Biochemist: The target is a DUF3168 domain-containing protein from Salimicrobium: MQTAIKEVHRSIFKALTSYAPLMEKVTGVLDGVNETQGFPYIEIGEPTINPWNTKNTIGENIVFVLHTWSKYPGYSETYDVMNLIYAAMTEQPLTMLGGFSVKKIESESKNAFKDIDGKTRHGVMNFRVYVNN

The starting antibody Fv, numbered sequentially along each chain, is: VH: EVQLVESGGGLVQPGGSLRLSCAASGFDLRYYYLHWVRQAPGKGLEWVGWINIYIEDSDYADSVKGRFTISADTSKNTAYLQMNSLRAEDTAVYYCARILGNRRVLAYWGQGTLVTVSS VL: DIQMTQSPSSLSASVGDRVTITCRASQDIIKVLAWYQQKPGKAPKLLIYSASKLESGVPSRFSGSGSGTDFTLTISSLQPEDFATYYCQQYYTTPFTFGQGTKVEIK

Structural biologist: All structures and outcomes here are computed rather than measured, so real binding may differ.

Biochemist: Should H:Y33W + H:N102S go into the affinity-maturation round?

Structural biologist: On the heavy chain, H:Y33 in CDR-H1 grazes the target's S18, while H:N102 in CDR-H3 rests against target T17 and G28 and hydrogen-bonds to the V29 backbone. The pair is optional; predicted binding seems unaffected, and the starting design remains the running best. The mutant has no reliable pose to explain why.

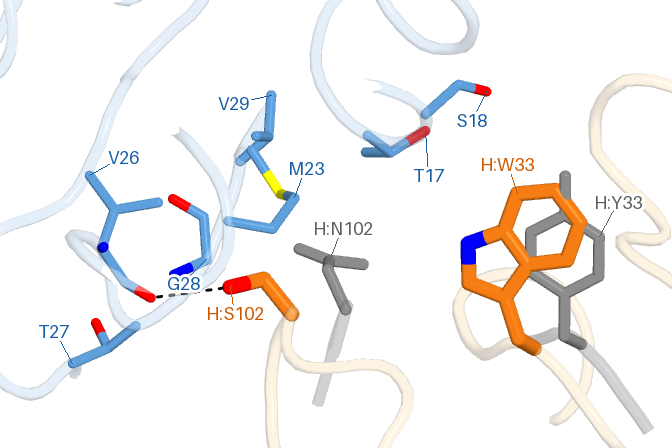
H:Y33W and H:N102S near target T17, S18, G28 and V29, with old side chains gray, new ones orange and target residues blue. In every panel, a dashed line is a polar contact in that particular model; the text follows the consensus of the predictions, so the two can differ.

Biochemist: H:R104 in CDR-H3 only brushes target T17, S18 and A20. Describe the binding consequence of H:R104W.

Structural biologist: Decline, as predicted. The new contacts are uncertain, but tryptophan may be too bulky to sit against this part of the target.

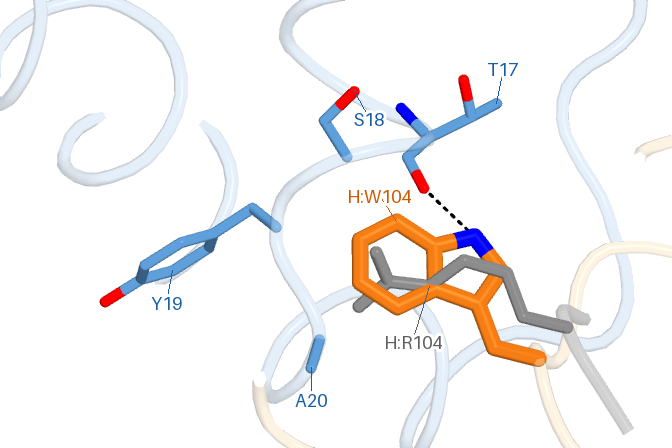
H:R104W beside target T17, S18, Y19 and A20.

Biochemist: On the light chain, what does L:I30F + L:Y91N do to affinity?

Structural biologist: L:I30 in CDR-L1 lies against target P21, and L:Y91 in CDR-L3 hydrogen-bonds to target E24. Replacing them lowers predicted affinity. No dependable pose emerges; phenylalanine might crowd the proline, or the shorter asparagine might fail to reach the glutamate.

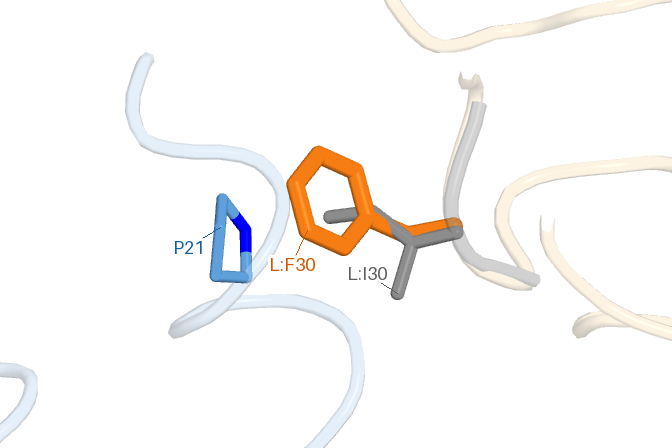
L:I30F near target P21, with the mutant laid onto the earlier design's pose.

Biochemist: H:D57 in CDR-H2 forms a salt bridge with target K14, and L:S50 in CDR-L2 hydrogen-bonds to target E24. Should H:D57E + L:S50Q go forward?

Structural biologist: No; it seems to undermine predicted binding. The mutant's placement is unclear. Both changes lengthen a polar side chain, which could spoil the spacing of an existing bond even though the charges are preserved.

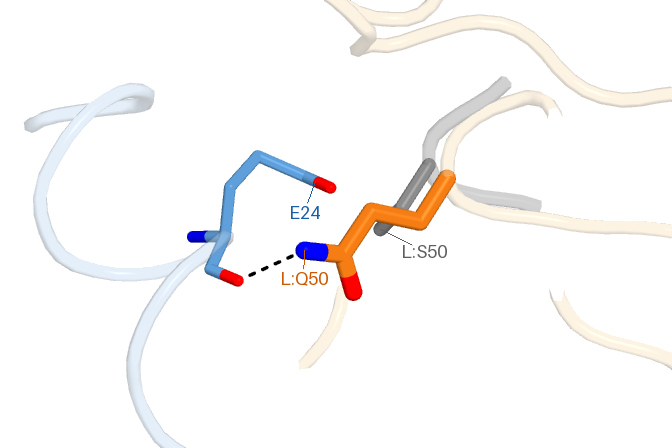
L:S50Q beside target E24.

Biochemist: H:I55 in CDR-H2 nestles against target F13 and K14. What is your a verdict on H:I55Y?

Structural biologist: Decline, in modelled binding. I cannot place the tyrosine with confidence, but a surface formed by a phenyl ring and a lysine's hydrocarbon stem may fit compact isoleucine better.

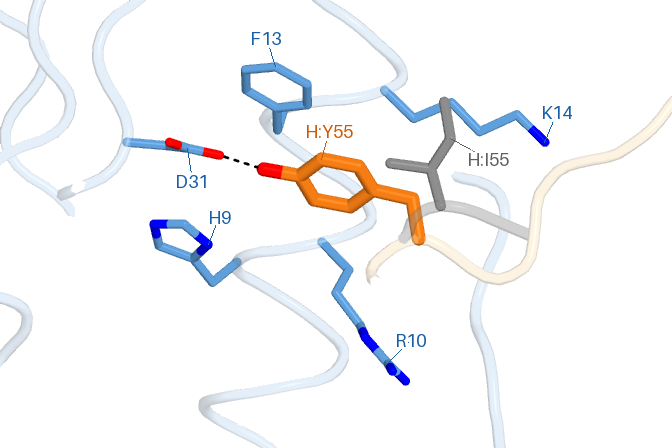
H:I55Y among target H9, R10, F13, K14 and D31.

Biochemist: What does H:E56Y + H:R104Y do to affinity?

Structural biologist: H:E56 in CDR-H2 touches target L97 and forms a salt bridge with R10, while H:R104 skims target T17, S18 and A20. The pair lowers computed affinity and leaves the pose unresolved. Losing the charge that complements R10 is a plausible cost, as is a large ring at H:104, but the two cannot be separated.

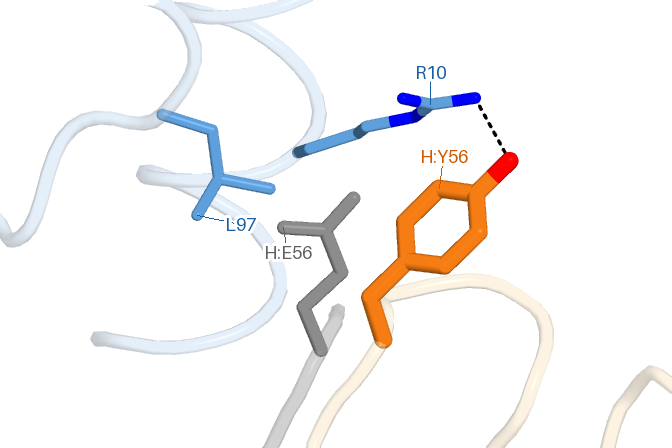
H:E56Y near target R10 and L97.

Biochemist: H:R104L replaces that same loosely touching arginine with leucine. Should it go into the maturation round?

Structural biologist: Yes; it seems to boost predicted binding greatly, and this mutant becomes the running best. H:L104 settles against target S18 and A20, and the pose shifts. H:N102 now touches target M23, H:R103 hydrogen-bonds to the E24 backbone, and L:Y92 meets P21. In exchange, H:Y54 loses its hydrogen bonds with target H9 and R10 and its packing against R10. A medium-sized nonpolar side chain probably suits the small serine and alanine better than a long charged one, letting neighboring loops settle too.

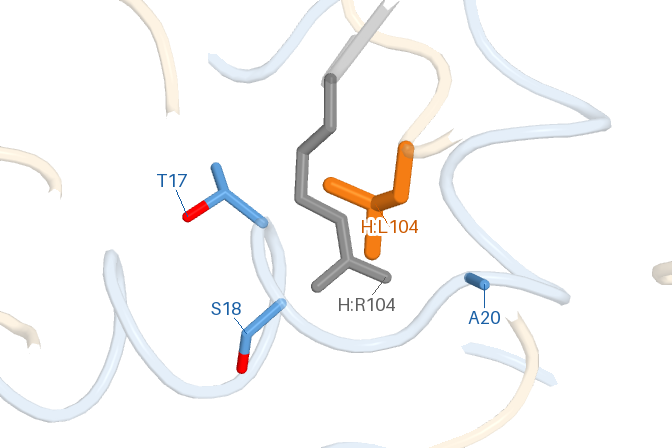
H:R104L beside target T17, S18 and A20.

Biochemist: With H:L104 on target S18 and A20, and L:I30 on target P21, how would you sum up H:L104I + L:I30V?

Structural biologist: Decline, and a large one, in predicted binding against the running best. H:I104 still contacts S18 and A20, but L:V30 has no lasting contact with the target. Valine may be too short to reach P21, although isoleucine's different branching at H:104 could also contribute.

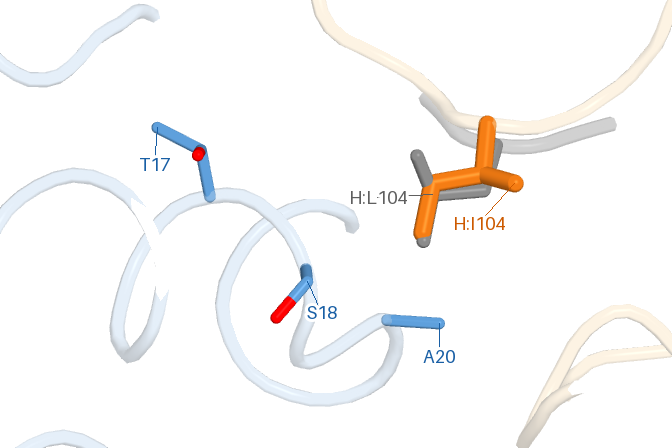
H:L104I beside target T17, S18 and A20.

Biochemist: What does H:N102A + L:E55Q do to affinity?

Structural biologist: In the running best, H:N102 hydrogen-bonds to the backbone of target M23 and V26 and leans on M23 and T27. L:E55 in CDR-L2 has no steady target contact. The pair raises predicted affinity, so both changes are carried forward. H:A102 keeps only the T27 contact, L:Q55 stays unengaged, and H:Y54 gains a hydrogen bond to target D31. Perhaps asparagine's bonds scarcely repay the cost of stripping water from its amide, but removing the charge at L:55 may matter too.

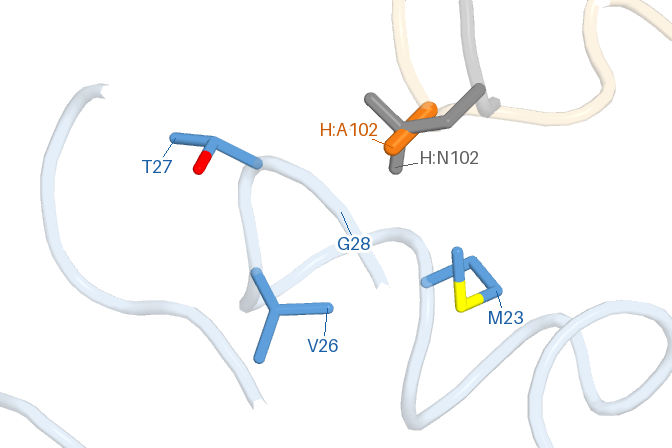
H:N102A near target M23, V26, T27 and G28.

Biochemist: H:I55 now lies against target R10, F13 and K14, with a backbone hydrogen bond to R10, and H:L104 still covers S18 and A20. Should H:I55L + H:L104H go forward?

Structural biologist: No; it is predicted to undermine binding severely. Without a trustworthy pose, I can only suggest that histidine is too polar for the site at A20, or that leucine's shape fits poorly beside F13.

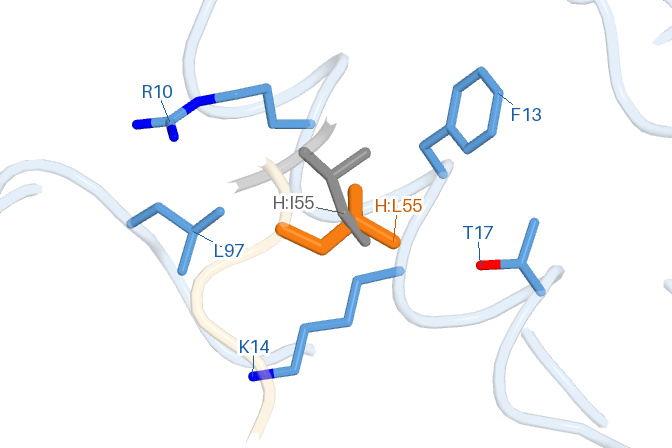
H:I55L among target R10, F13, K14, T17 and L97.

Biochemist: H:I99T + H:L104R changes a CDR-H3 residue with no stable target contact and swaps the leucine on target S18 and A20 back to arginine. In a word?

Structural biologist: Decline, predicted to be steep. The new contacts cannot be assigned. The result fits the earlier preference for leucine over arginine, though H:I99T might also disturb the loop.

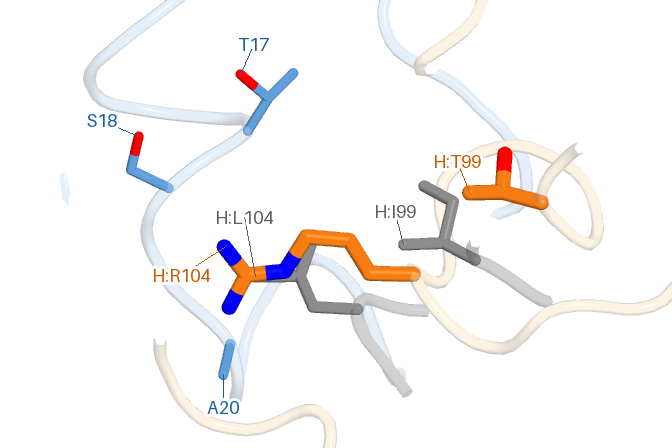
H:L104R and H:I99T with target T17, S18 and A20.

Biochemist: What does H:I55N + L:S50Y do to affinity, given that H:I55 sits on target R10, F13 and K14, and L:S50 bonds to target E24?

Structural biologist: It lowers expected affinity sharply, with no convincing pose. Asparagine would give up nonpolar contact with F13, and tyrosine may not fit where the small serine meets E24. Either could account for the loss.

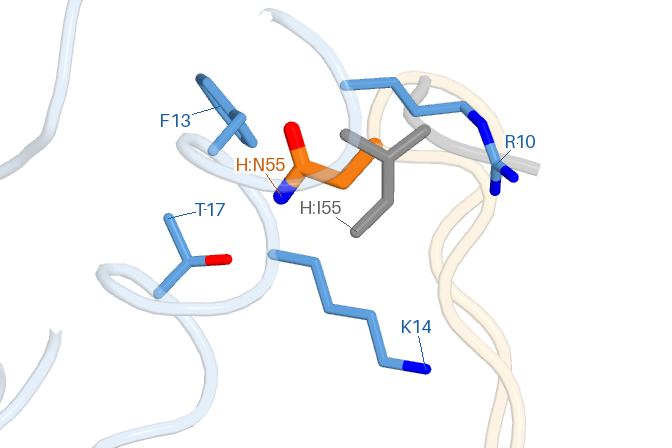
H:I55N near target R10, F13, K14 and T17, with the mutant laid onto the earlier design's pose.

Biochemist: H:N52 in CDR-H2 makes no consistent target contact, and L:V32 in CDR-L1 touches target A20. Should H:N52L + L:V32I go into the maturation round?

Structural biologist: Yes; it seems to boost modelled binding, making this the running best. H:L52 reaches target F13, while L:I32 keeps A20 and extends to E24. Both probably bury more surface, leucine against an aromatic ring and isoleucine through its extra carbon, so neither gets sole credit.

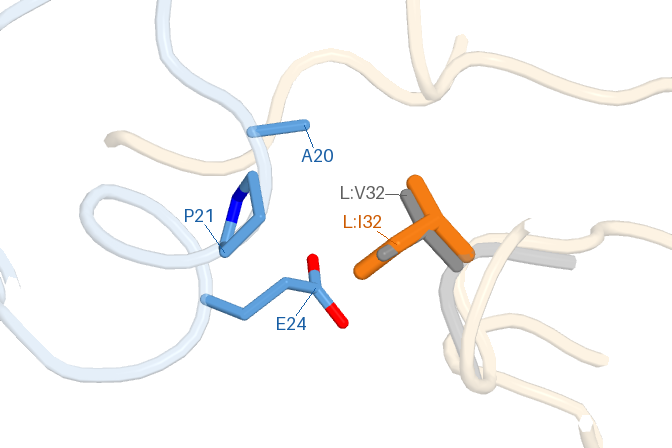
L:V32I beside target A20, P21 and E24.

Biochemist: In CDR-H1, H:R30 has no steady hold on the target, while H:Y33 now rests on target T17 and hydrogen-bonds to it. Describe the binding consequence of H:R30I + H:Y33R.

Structural biologist: None, or nearly so, by prediction; the running best stands. H:I30 remains unengaged. H:R33 keeps the T17 contacts and adds hydrogen bonds to the T17 backbone and S18. Meanwhile, H:W50 trades target S18 for K14, and H:I55 loses its backbone bond with R10. Those rearrangements and the cost of partly burying a charge may cancel the gains.

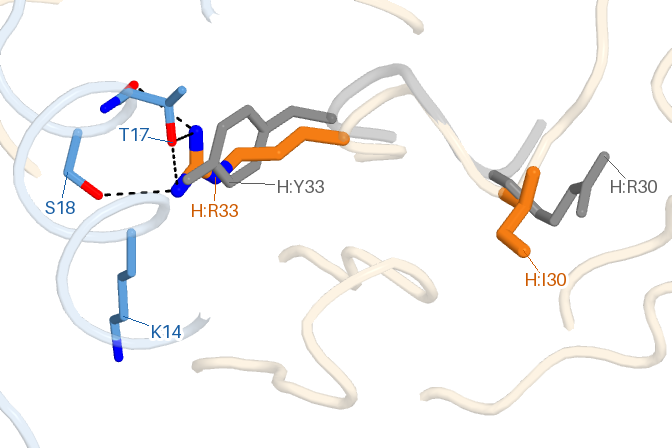
H:Y33R and H:R30I with target K14, T17 and S18.

Biochemist: Which design is best overall?

Structural biologist: The one carrying H:N52L + H:N102A + H:R104L + L:V32I + L:E55Q. It is predicted to bind far better than the start, and its interface is modelled with confidence. Its sequence is: VH: EVQLVESGGGLVQPGGSLRLSCAASGFDLRYYYLHWVRQAPGKGLEWVGWILIYIEDSDYADSVKGRFTISADTSKNTAYLQMNSLRAEDTAVYYCARILGARLVLAYWGQGTLVTVSS VL: DIQMTQSPSSLSASVGDRVTITCRASQDIIKILAWYQQKPGKAPKLLIYSASKLQSGVPSRFSGSGSGTDFTLTISSLQPEDFATYYCQQYYTTPFTFGQGTKVEIK

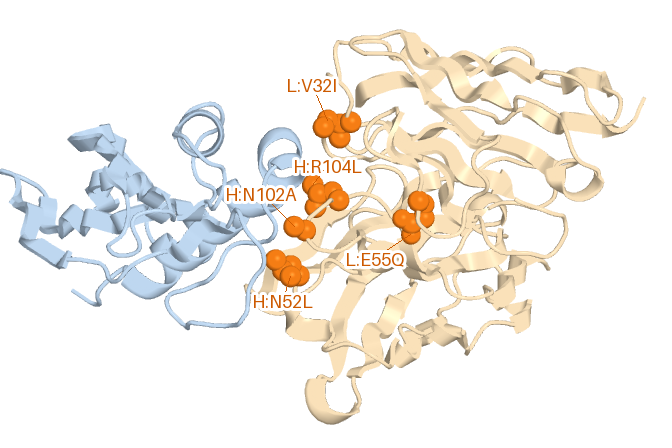
The whole final complex, with the target pale blue, the binder pale orange and side chains that differ from the start as orange spheres.

Biochemist: What does this target want from a binder?

Structural biologist: The predictions favor closely fitting aliphatic side chains against its helices. The clearest case is leucine at H:104, on target S18 and A20. H:I55 and H:L52 cover target F13, L:I30 and L:I32 cover P21 and A20, and a small alanine suffices at H:102 beside T27, though most of that evidence comes from paired changes.

Around these, the favored design matches the target's charges, with acidic H:E56 and H:D57 facing R10 and K14, and basic H:R103 facing E24. Hydroxyl groups supply hydrogen bonds: L:S50 and L:Y91 to target E24, H:Y33 to T17, and H:Y54 to D31.

The predictions argue against arginine or a bulky ring at H:104 and tyrosine at H:55. More tentatively, they discourage other replacements of H:I55, resizing L:I30, and disturbing the polar partners of R10, K14 and E24. Even conservative swaps can be costly here, and extra hydrogen bonds need not improve predicted binding.